# Designing a minibinder against CzrR

The target is CzrR, a DNA-binding response regulator from Pseudomonas, and the sequence shown may be one domain of it.

Target: MKDSTSLLIFLRVELTTKEFALLRLLMSHPGEALTRSQIISLVWDMNFDCDTNVIDVAIRRLRAKIDDPFENKLIHTLRGVGYVIEERS

Starting minibinder: SEELEEARRFAAMTPEERLADFAESLRMIFGPEVFASGLRVEPTPDGEPVARPRKGAPRTPELERYLAQARIARKLRRRRLALAEAIVRAAQ

Here is the predicted structure of the unmutated complex.
């Protein structure tokens, strides 16, 4: 039986289910900007007009956990487009 | 606290435990196909594992994508380790 802390997943102990799904989606497309429409469709499994504020909240919470303490950011906002994960510098 | 206990556990992993944990993280994030592509995880002298192509694996676009994804995952693991060490140090 695996160590439950490590096997509760790479980041899942520190992330909610939606935060983990969002991170997984971004990591599956390194360097590719994903629109809010794409993110809501793929993470929240919705194709209708819902409040995309949940995405911005989830991104903020994710950044607090993996990005805010560090100078070089991994998660980037592209105004008018969406979000991307990529290593810069 | 739960945060401190988790930080201590993560910071205390041995290199062997880190290797196994990295492999499991990649499987959980990207599915088992990540390893079928020809990617493998390898130990490093400093104890933080790295993803590399298996010897002889064809360099397909799929493999290159998984390698790029694994590089970001490795960066996140190094960041998590740094945060865990800071949390542990602050509690002393």
């Amino acid at each position: 039986m695996k160590d439950s802390t490590s096997l509760l997943i790479f980041l899942r102990v520190e992330l909610t289910t939606k935060e983990f799904a969002l991170l997984r989606l971004l990591m599956s497309h390194p360097g590719e900007a994903l629109t809010r429409s794409q993110i809501i469709s793929l993470v929240w499994d919705m194709n209708f007009d819902c409040d995309t504020n949940v995405i911005d909240v989830a991104i903020r919470r994710l950044r607090a956990k993996i990005d805010d303490p560090f100078e070089n950011k991994l998660i980037h906002t592209l105004r008018g487009v969406g979000y991307v994960i990529e290593e810069r510098s | 606290s739960e945060e401190l206990e988790e930080a201590r556990r993560f910071a205390a992993m041995t290199p062997e435990e880190r290797l196994a944990d990295f492999a499991e993280s990649l499987r959980m994030i990207f599915g088992p196909e990540v390893f079928a592509s020809g990617l493998r995880v390898e130990p490093t002298p400093d104890g933080e594992p790295v993803a590399r192509p298996r010897k002889g694996a064809p360099r397909t676009p799929e493999l290159e994508r998984y390698l790029a994804q694994a590089r970001i995952a490795r960066k996140l693991r190094r960041r998590r380790l740094a945060l865990a060490e800071a949390i542990v140090r602050a509690a002393q």

All structures and outcomes here are computed, and none rests on a binding measurement.

## Variant 1: Lys75Arg

Lys75, in the binder's fourth helix, lies against the target's Leu74 and forms a salt bridge with its Glu87. What happens if arginine takes its place?

Result: Predicted binding is about the same, and the starting design remains the current lead. Arginine keeps both partners, while the pose shifts and binder Ser25 meets target Leu7. Either long, positive side chain seems able to serve Glu87.

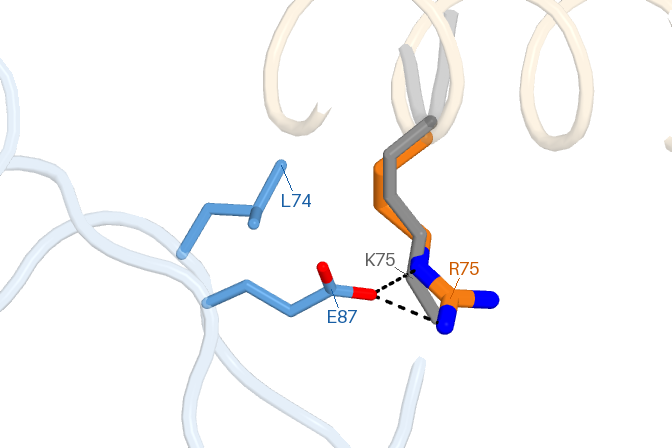
Lys75Arg beside Leu74 and Glu87, with the old side chain in gray, the new one in orange and the target's residues in blue. Here and below, any dashes link polar atoms that lie close in one sampled model; only those that persist from model to model count as bonds in the text.

## Variant 2: Met13Leu

Met13 sits in a binder loop and has no lasting contact with the target. Does leucine change anything?

Result: The variant scores level with the current lead and is not kept. Leucine makes no consistent contact either, so the exchange of hydrophobic side chains probably goes unfelt at the interface.

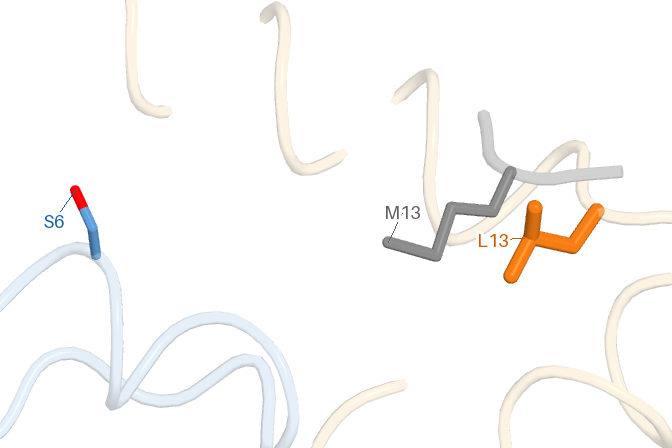
Met13Leu with the target's Ser6.

## Variant 3: Glu6Asp

Glu6, in the binder's first helix, rests on the target's Val13. How does the shorter aspartate fare?

Result: The model sees little difference, and the current lead stays. Aspartate keeps the charge but no longer reliably reaches the target, which suggests that the Val13 contact contributes little.

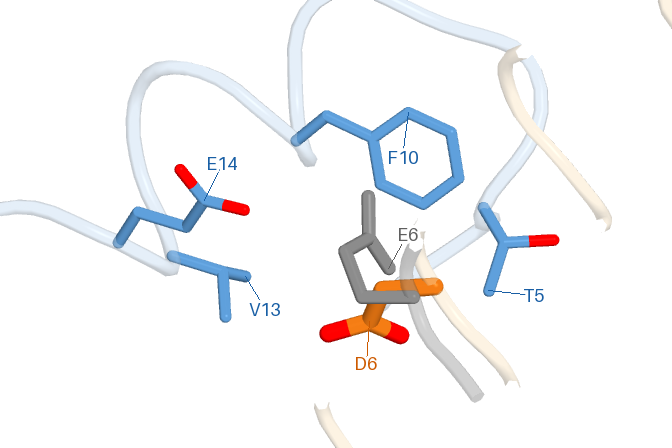
Glu6Asp with the target's Thr5, Phe10, Val13 and Glu14.

## Variant 4: Arg79Pro

Arg79, in the binder's fourth helix, hydrogen-bonds to the backbone of the target's Ile66 and Asn72, forms a salt bridge with Asp67, and lies against Phe70 and Leu74. What does proline do here?

Result: Predicted binding is weaker, so the mutation is dropped. The pose moves, and proline touches only Phe70. Losing the polar network is a likely cause, though proline also lacks a backbone NH and may disturb the helix.

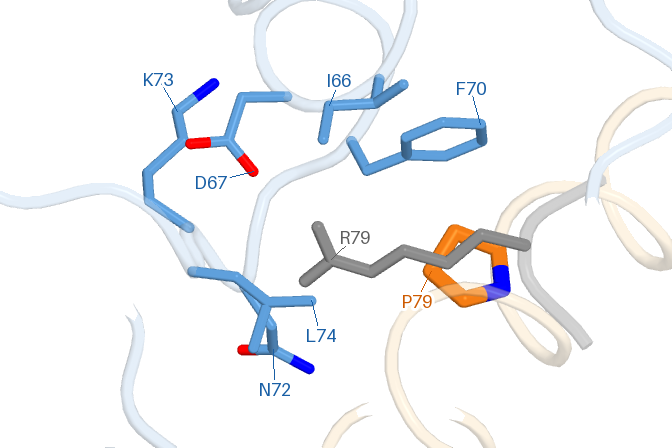
Arg79Pro with the target's Ile66, Asp67, Phe70, Asn72 and Leu74.

## Variant 5: Glu24Asp

Glu24, in the binder's second helix, has no regular partner on the target. Does shortening it to aspartate matter?

Result: By the model, the variant is about as likely to bind as the current lead, which is retained. Aspartate finds no partner either, so the length of this acidic side chain appears unimportant in this pose.

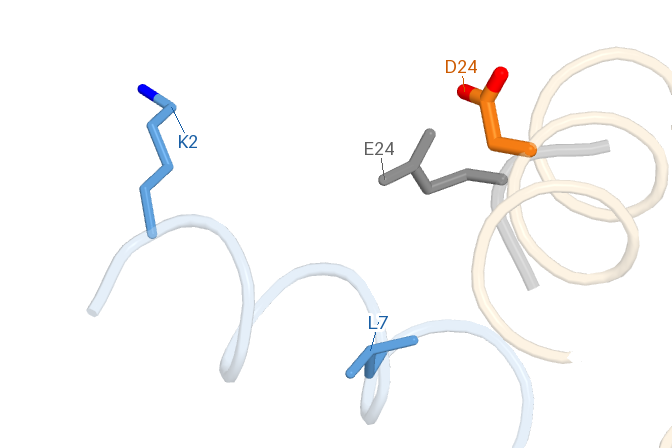
Glu24Asp with the target's Lys2 and Leu7.

## Variant 6: Ile29Met

Ile29, in the binder's second helix, touches the target's Met27 and hydrogen-bonds through its own backbone to target Arg24. What is the effect of unbranched methionine?

Result: Predicted binding hardly moves, and the mutation is left behind. Methionine preserves both interactions, plausibly because it is also hydrophobic and the hydrogen bond needs only the backbone. Elsewhere, binder Phe10 gains target Ser6, binder Ile72 trades target Glu86 for Pro30, and binder Gln69 stops packing against target Ser28.

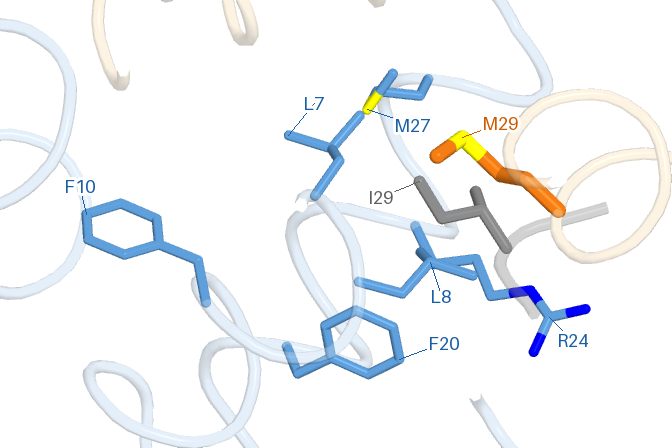
Ile29Met with the target's Leu7, Phe10, Arg24 and Met27.

## Variant 7: Phe30Ile

Phe30, also in the binder's second helix, leans on the target's Met27. What follows from exchanging its ring for isoleucine?

Result: This variant scores much like the current lead and does not replace it. Isoleucine loses steady contact with the target, and the pose adjusts. Binder Gln69 moves its hydrogen bond from the backbone of target Ser28 to that of Met27, and binder Ile72 leaves target Glu86 for Pro30. The ring seems dispensable at this stage.

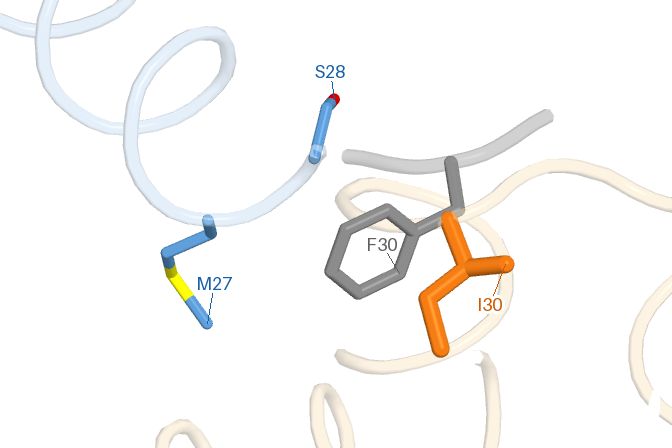
Phe30Ile with the target's Met27 and Ser28.

## Variant 8: Ile72Gln

Ile72, in the binder's fourth helix, sits against the target's Met27, Ile85 and Glu86. How does glutamine do in that spot?

Result: The variant is far less likely to bind, by the model, and is discarded. No reliable binding arrangement emerges, so its contacts cannot be read. Met27 and Ile85 offer a greasy surface, where a polar amide would probably give up water without finding good hydrogen bonds in return.

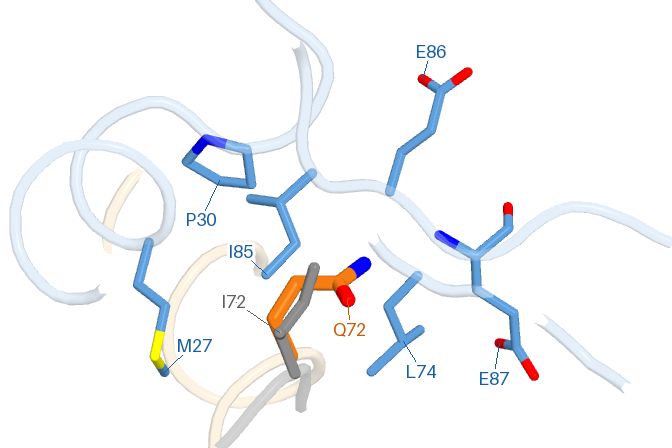
Ile72Gln with the target's Met27, Pro30, Leu74, Ile85 and Glu86.

## Variant 9: Leu76Asp

Leu76, one turn further along the binder's helix, nestles among the target's Phe10, Leu23, Met27, Ile66 and Leu74. What happens with aspartate?

Result: Predicted binding is much weaker, and the current lead stands. The model cannot place this variant with confidence. The surrounding target residues are all hydrophobic, so aspartate would likely bury an unpaired charge while filling less of the space.

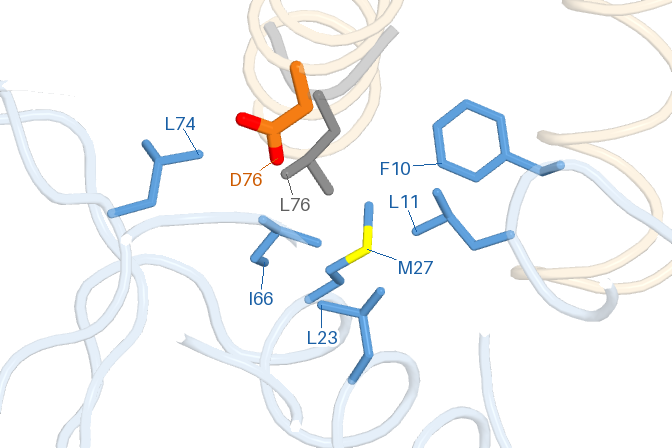
Leu76Asp laid onto the earlier design's pose, with the target's Phe10, Leu23, Met27, Ile66 and Leu74.

## Variant 10: Leu76Trp

The binder's Leu76 faces that same pocket, lined by the target's Phe10, Leu23, Met27, Ile66 and Leu74. How does the large aromatic side chain of tryptophan compare?

Result: It scores far below the current lead and is rejected. Again the pose is uncertain. Tryptophan is largely hydrophobic but may be too bulky and rigid for the pocket. Taken with aspartate, this suggests that both size and nonpolar character matter.

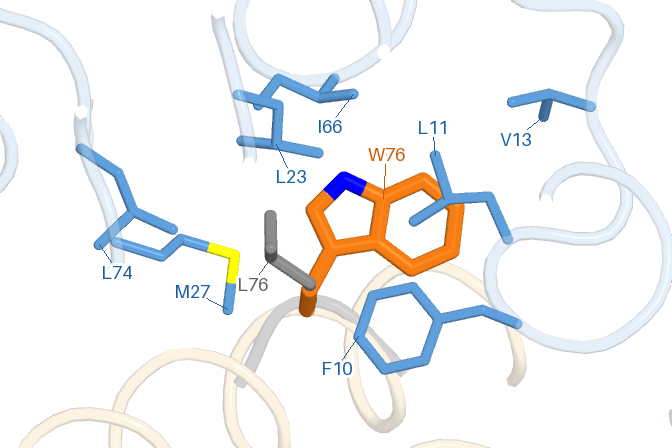
Leu76Trp with the target's Phe10, Leu11, Leu23, Met27, Ile66 and Leu74.

## Variant 11: Ile72His

What if the binder's Ile72, which meets the target's Met27, Ile85 and Glu86, becomes histidine?

Result: Predicted binding falls sharply, and isoleucine stays. There is no trustworthy pose to inspect. Like glutamine, histidine brings polar atoms to a mostly nonpolar patch, and its flat ring may also fit poorly.

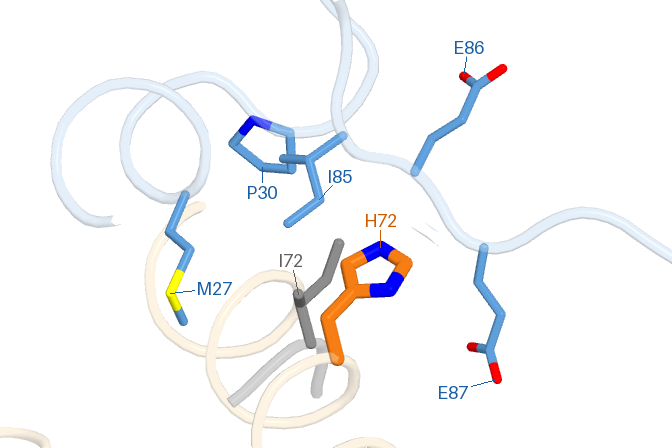
Ile72His laid onto the earlier design's pose, with the target's Met27, Pro30, Ile85 and Glu86.

## Variant 12: Gln69Leu

Gln69, in the binder's fourth helix, hydrogen-bonds to the backbone of the target's Ser28 and lies against Ser28 and Pro30. What does leucine do in its place?

Result: The model finds this variant much less likely to bind, and it is set aside. No dependable pose is found. One possible reason is that a branched, nonpolar side chain crowds the target's backbone while offering it no polar partner.

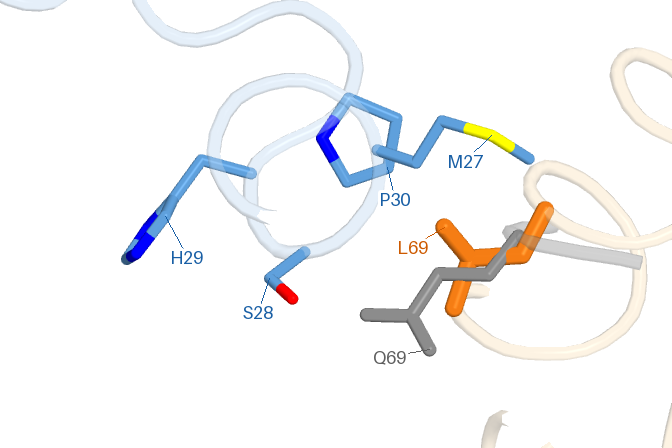
Gln69Leu with the target's Met27, Ser28, His29 and Pro30.

## Variant 13: Gln69Glu

Glutamate has nearly the shape of the binder's Gln69, but carries a negative charge. How does it fare next to the target's Ser28 and Pro30?

Result: The variant scores well below the current lead, a large drop, and is not kept. The model settles on no clear arrangement. Glutamate takes up as much room as glutamine, and its charge would probably sit badly near the target's backbone carbonyl oxygens.

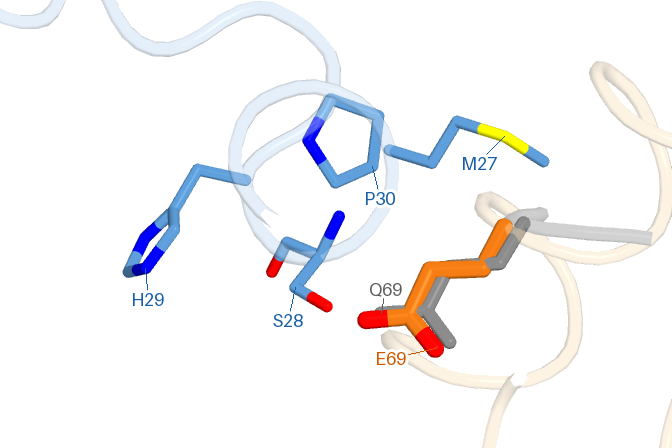
Gln69Glu with the target's Met27, Ser28, His29 and Pro30.

## Variant 14: Gln69Gly

Glycine removes the side chain with which the binder's Gln69 reaches the target's Ser28 and Pro30. What is the effect?

Result: Predicted binding is much stronger, and Gln69Gly becomes the current lead. Glycine only grazes target Met27 and Pro30. Along the same helix, binder Arg65 now meets target Pro30 and binder Arg71 forms a salt bridge with target Glu87, while binder Ile72 loses target Glu86.

The glutamine's hydrogen bond is evidently not essential. A reading that fits all the substitutions here is that space is tight. Glutamine may be tolerated because it can hydrogen-bond, leucine and glutamate bring bulk without that compensation, and glycine lets the helix settle against the target.

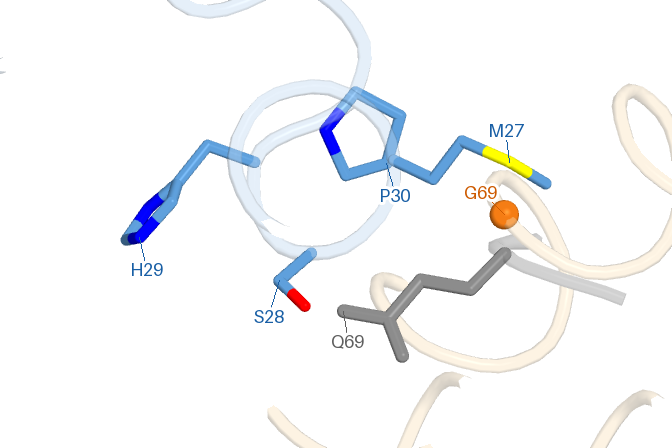
Gln69Gly with the target's Met27, Ser28, His29 and Pro30.

## Variant 15: Ala68Lys

In the current lead, which carries Gly69, the neighboring binder residue Ala68 touches the target's Pro30. What does lysine change?

Result: Predicted binding is essentially unchanged, so alanine stays. Lysine also touches Pro30 and gains no other partner. Its charged tip can probably point into solvent, which would explain why extra length is tolerated here.

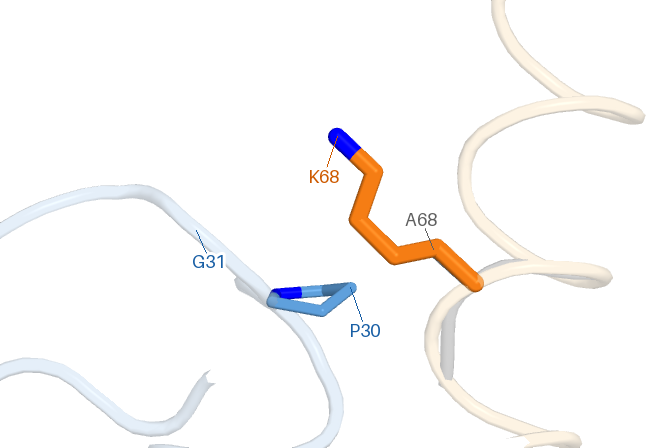
Ala68Lys with the target's Pro30 and Gly31.

## Variant 16: Arg80Met

Arg80, in the binder's fourth helix, began with a hydrogen bond to the backbone of the target's Phe10, but in the current lead it only brushes target Ile9 and Arg12. How does methionine fare?

Result: The variant scores above the current lead, and the mutation is carried forward. Methionine lies against the target's Leu7, Phe10, Leu11 and Glu14, a largely hydrophobic patch that probably suits a flexible, uncharged side chain better than arginine.

The pose shifts too, so the gain may not be wholly local. Binder Glu2 and Glu3 reach target Val13, and Glu3 also meets target Glu14, despite their like charges. Binder Ile29 loses its hydrogen bond to target Arg24, binder Ala68 leaves target Pro30, and binder Leu76 leaves target Leu74.

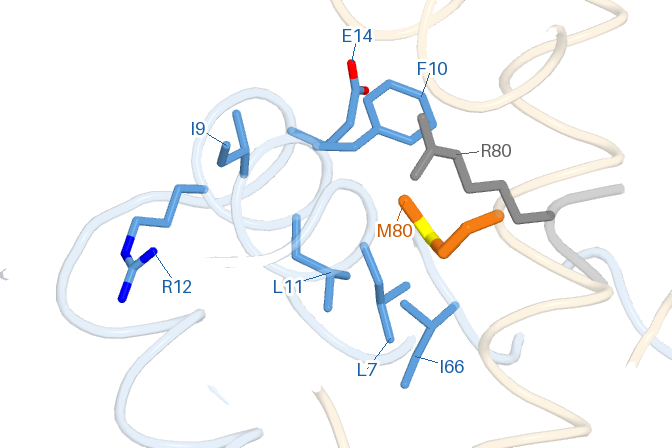
Arg80Met with the target's Leu7, Phe10, Leu11 and Glu14.

## The final design

The best design overall is Gln69Gly/Arg80Met. Its predicted binding is far stronger than that of the starting design, and the model is confident about its interface.

Final minibinder: SEELEEARRFAAMTPEERLADFAESLRMIFGPEVFASGLRVEPTPDGEPVARPRKGAPRTPELERYLAGARIARKLRRRMLALAEAIVRAAQ

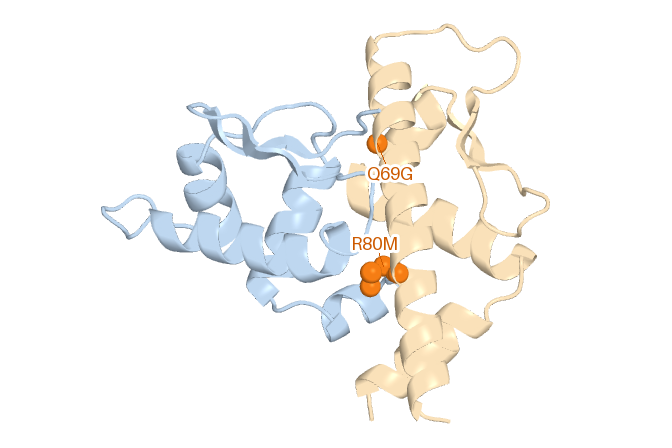
The final complex, with the target in pale blue, the binder in pale orange and the side chains that differ from the start as orange spheres.

## What does CzrR want from a binder?

The predictions favor an interface carried by the binder's fourth helix, with medium-sized hydrophobic side chains at its center. In the final design, Ile72 covers the target's Pro30, Leu74, Ile85 and Glu86, Leu76 meets its Met27 and Ile66, and Met80 lies on the patch around its Leu7, Phe10 and Leu11. At binder position 69, beside target Pro30, they favor glycine over every larger residue tried.

Positive side chains suit the edges. Binder Arg79 pairs with target Asp67 and nearby backbone, while lysine or arginine at binder position 75 pairs with target Glu87, as does binder Arg71, though it is not tested alone. Binder positions 6, 13, 24, 29, 30 and 68 tolerate the substitutions tried, without a predicted gain.

The predictions argue against polar residues at binder position 72, a negative charge or a bulky ring at 76, leucine or glutamate at 69, and proline at 79.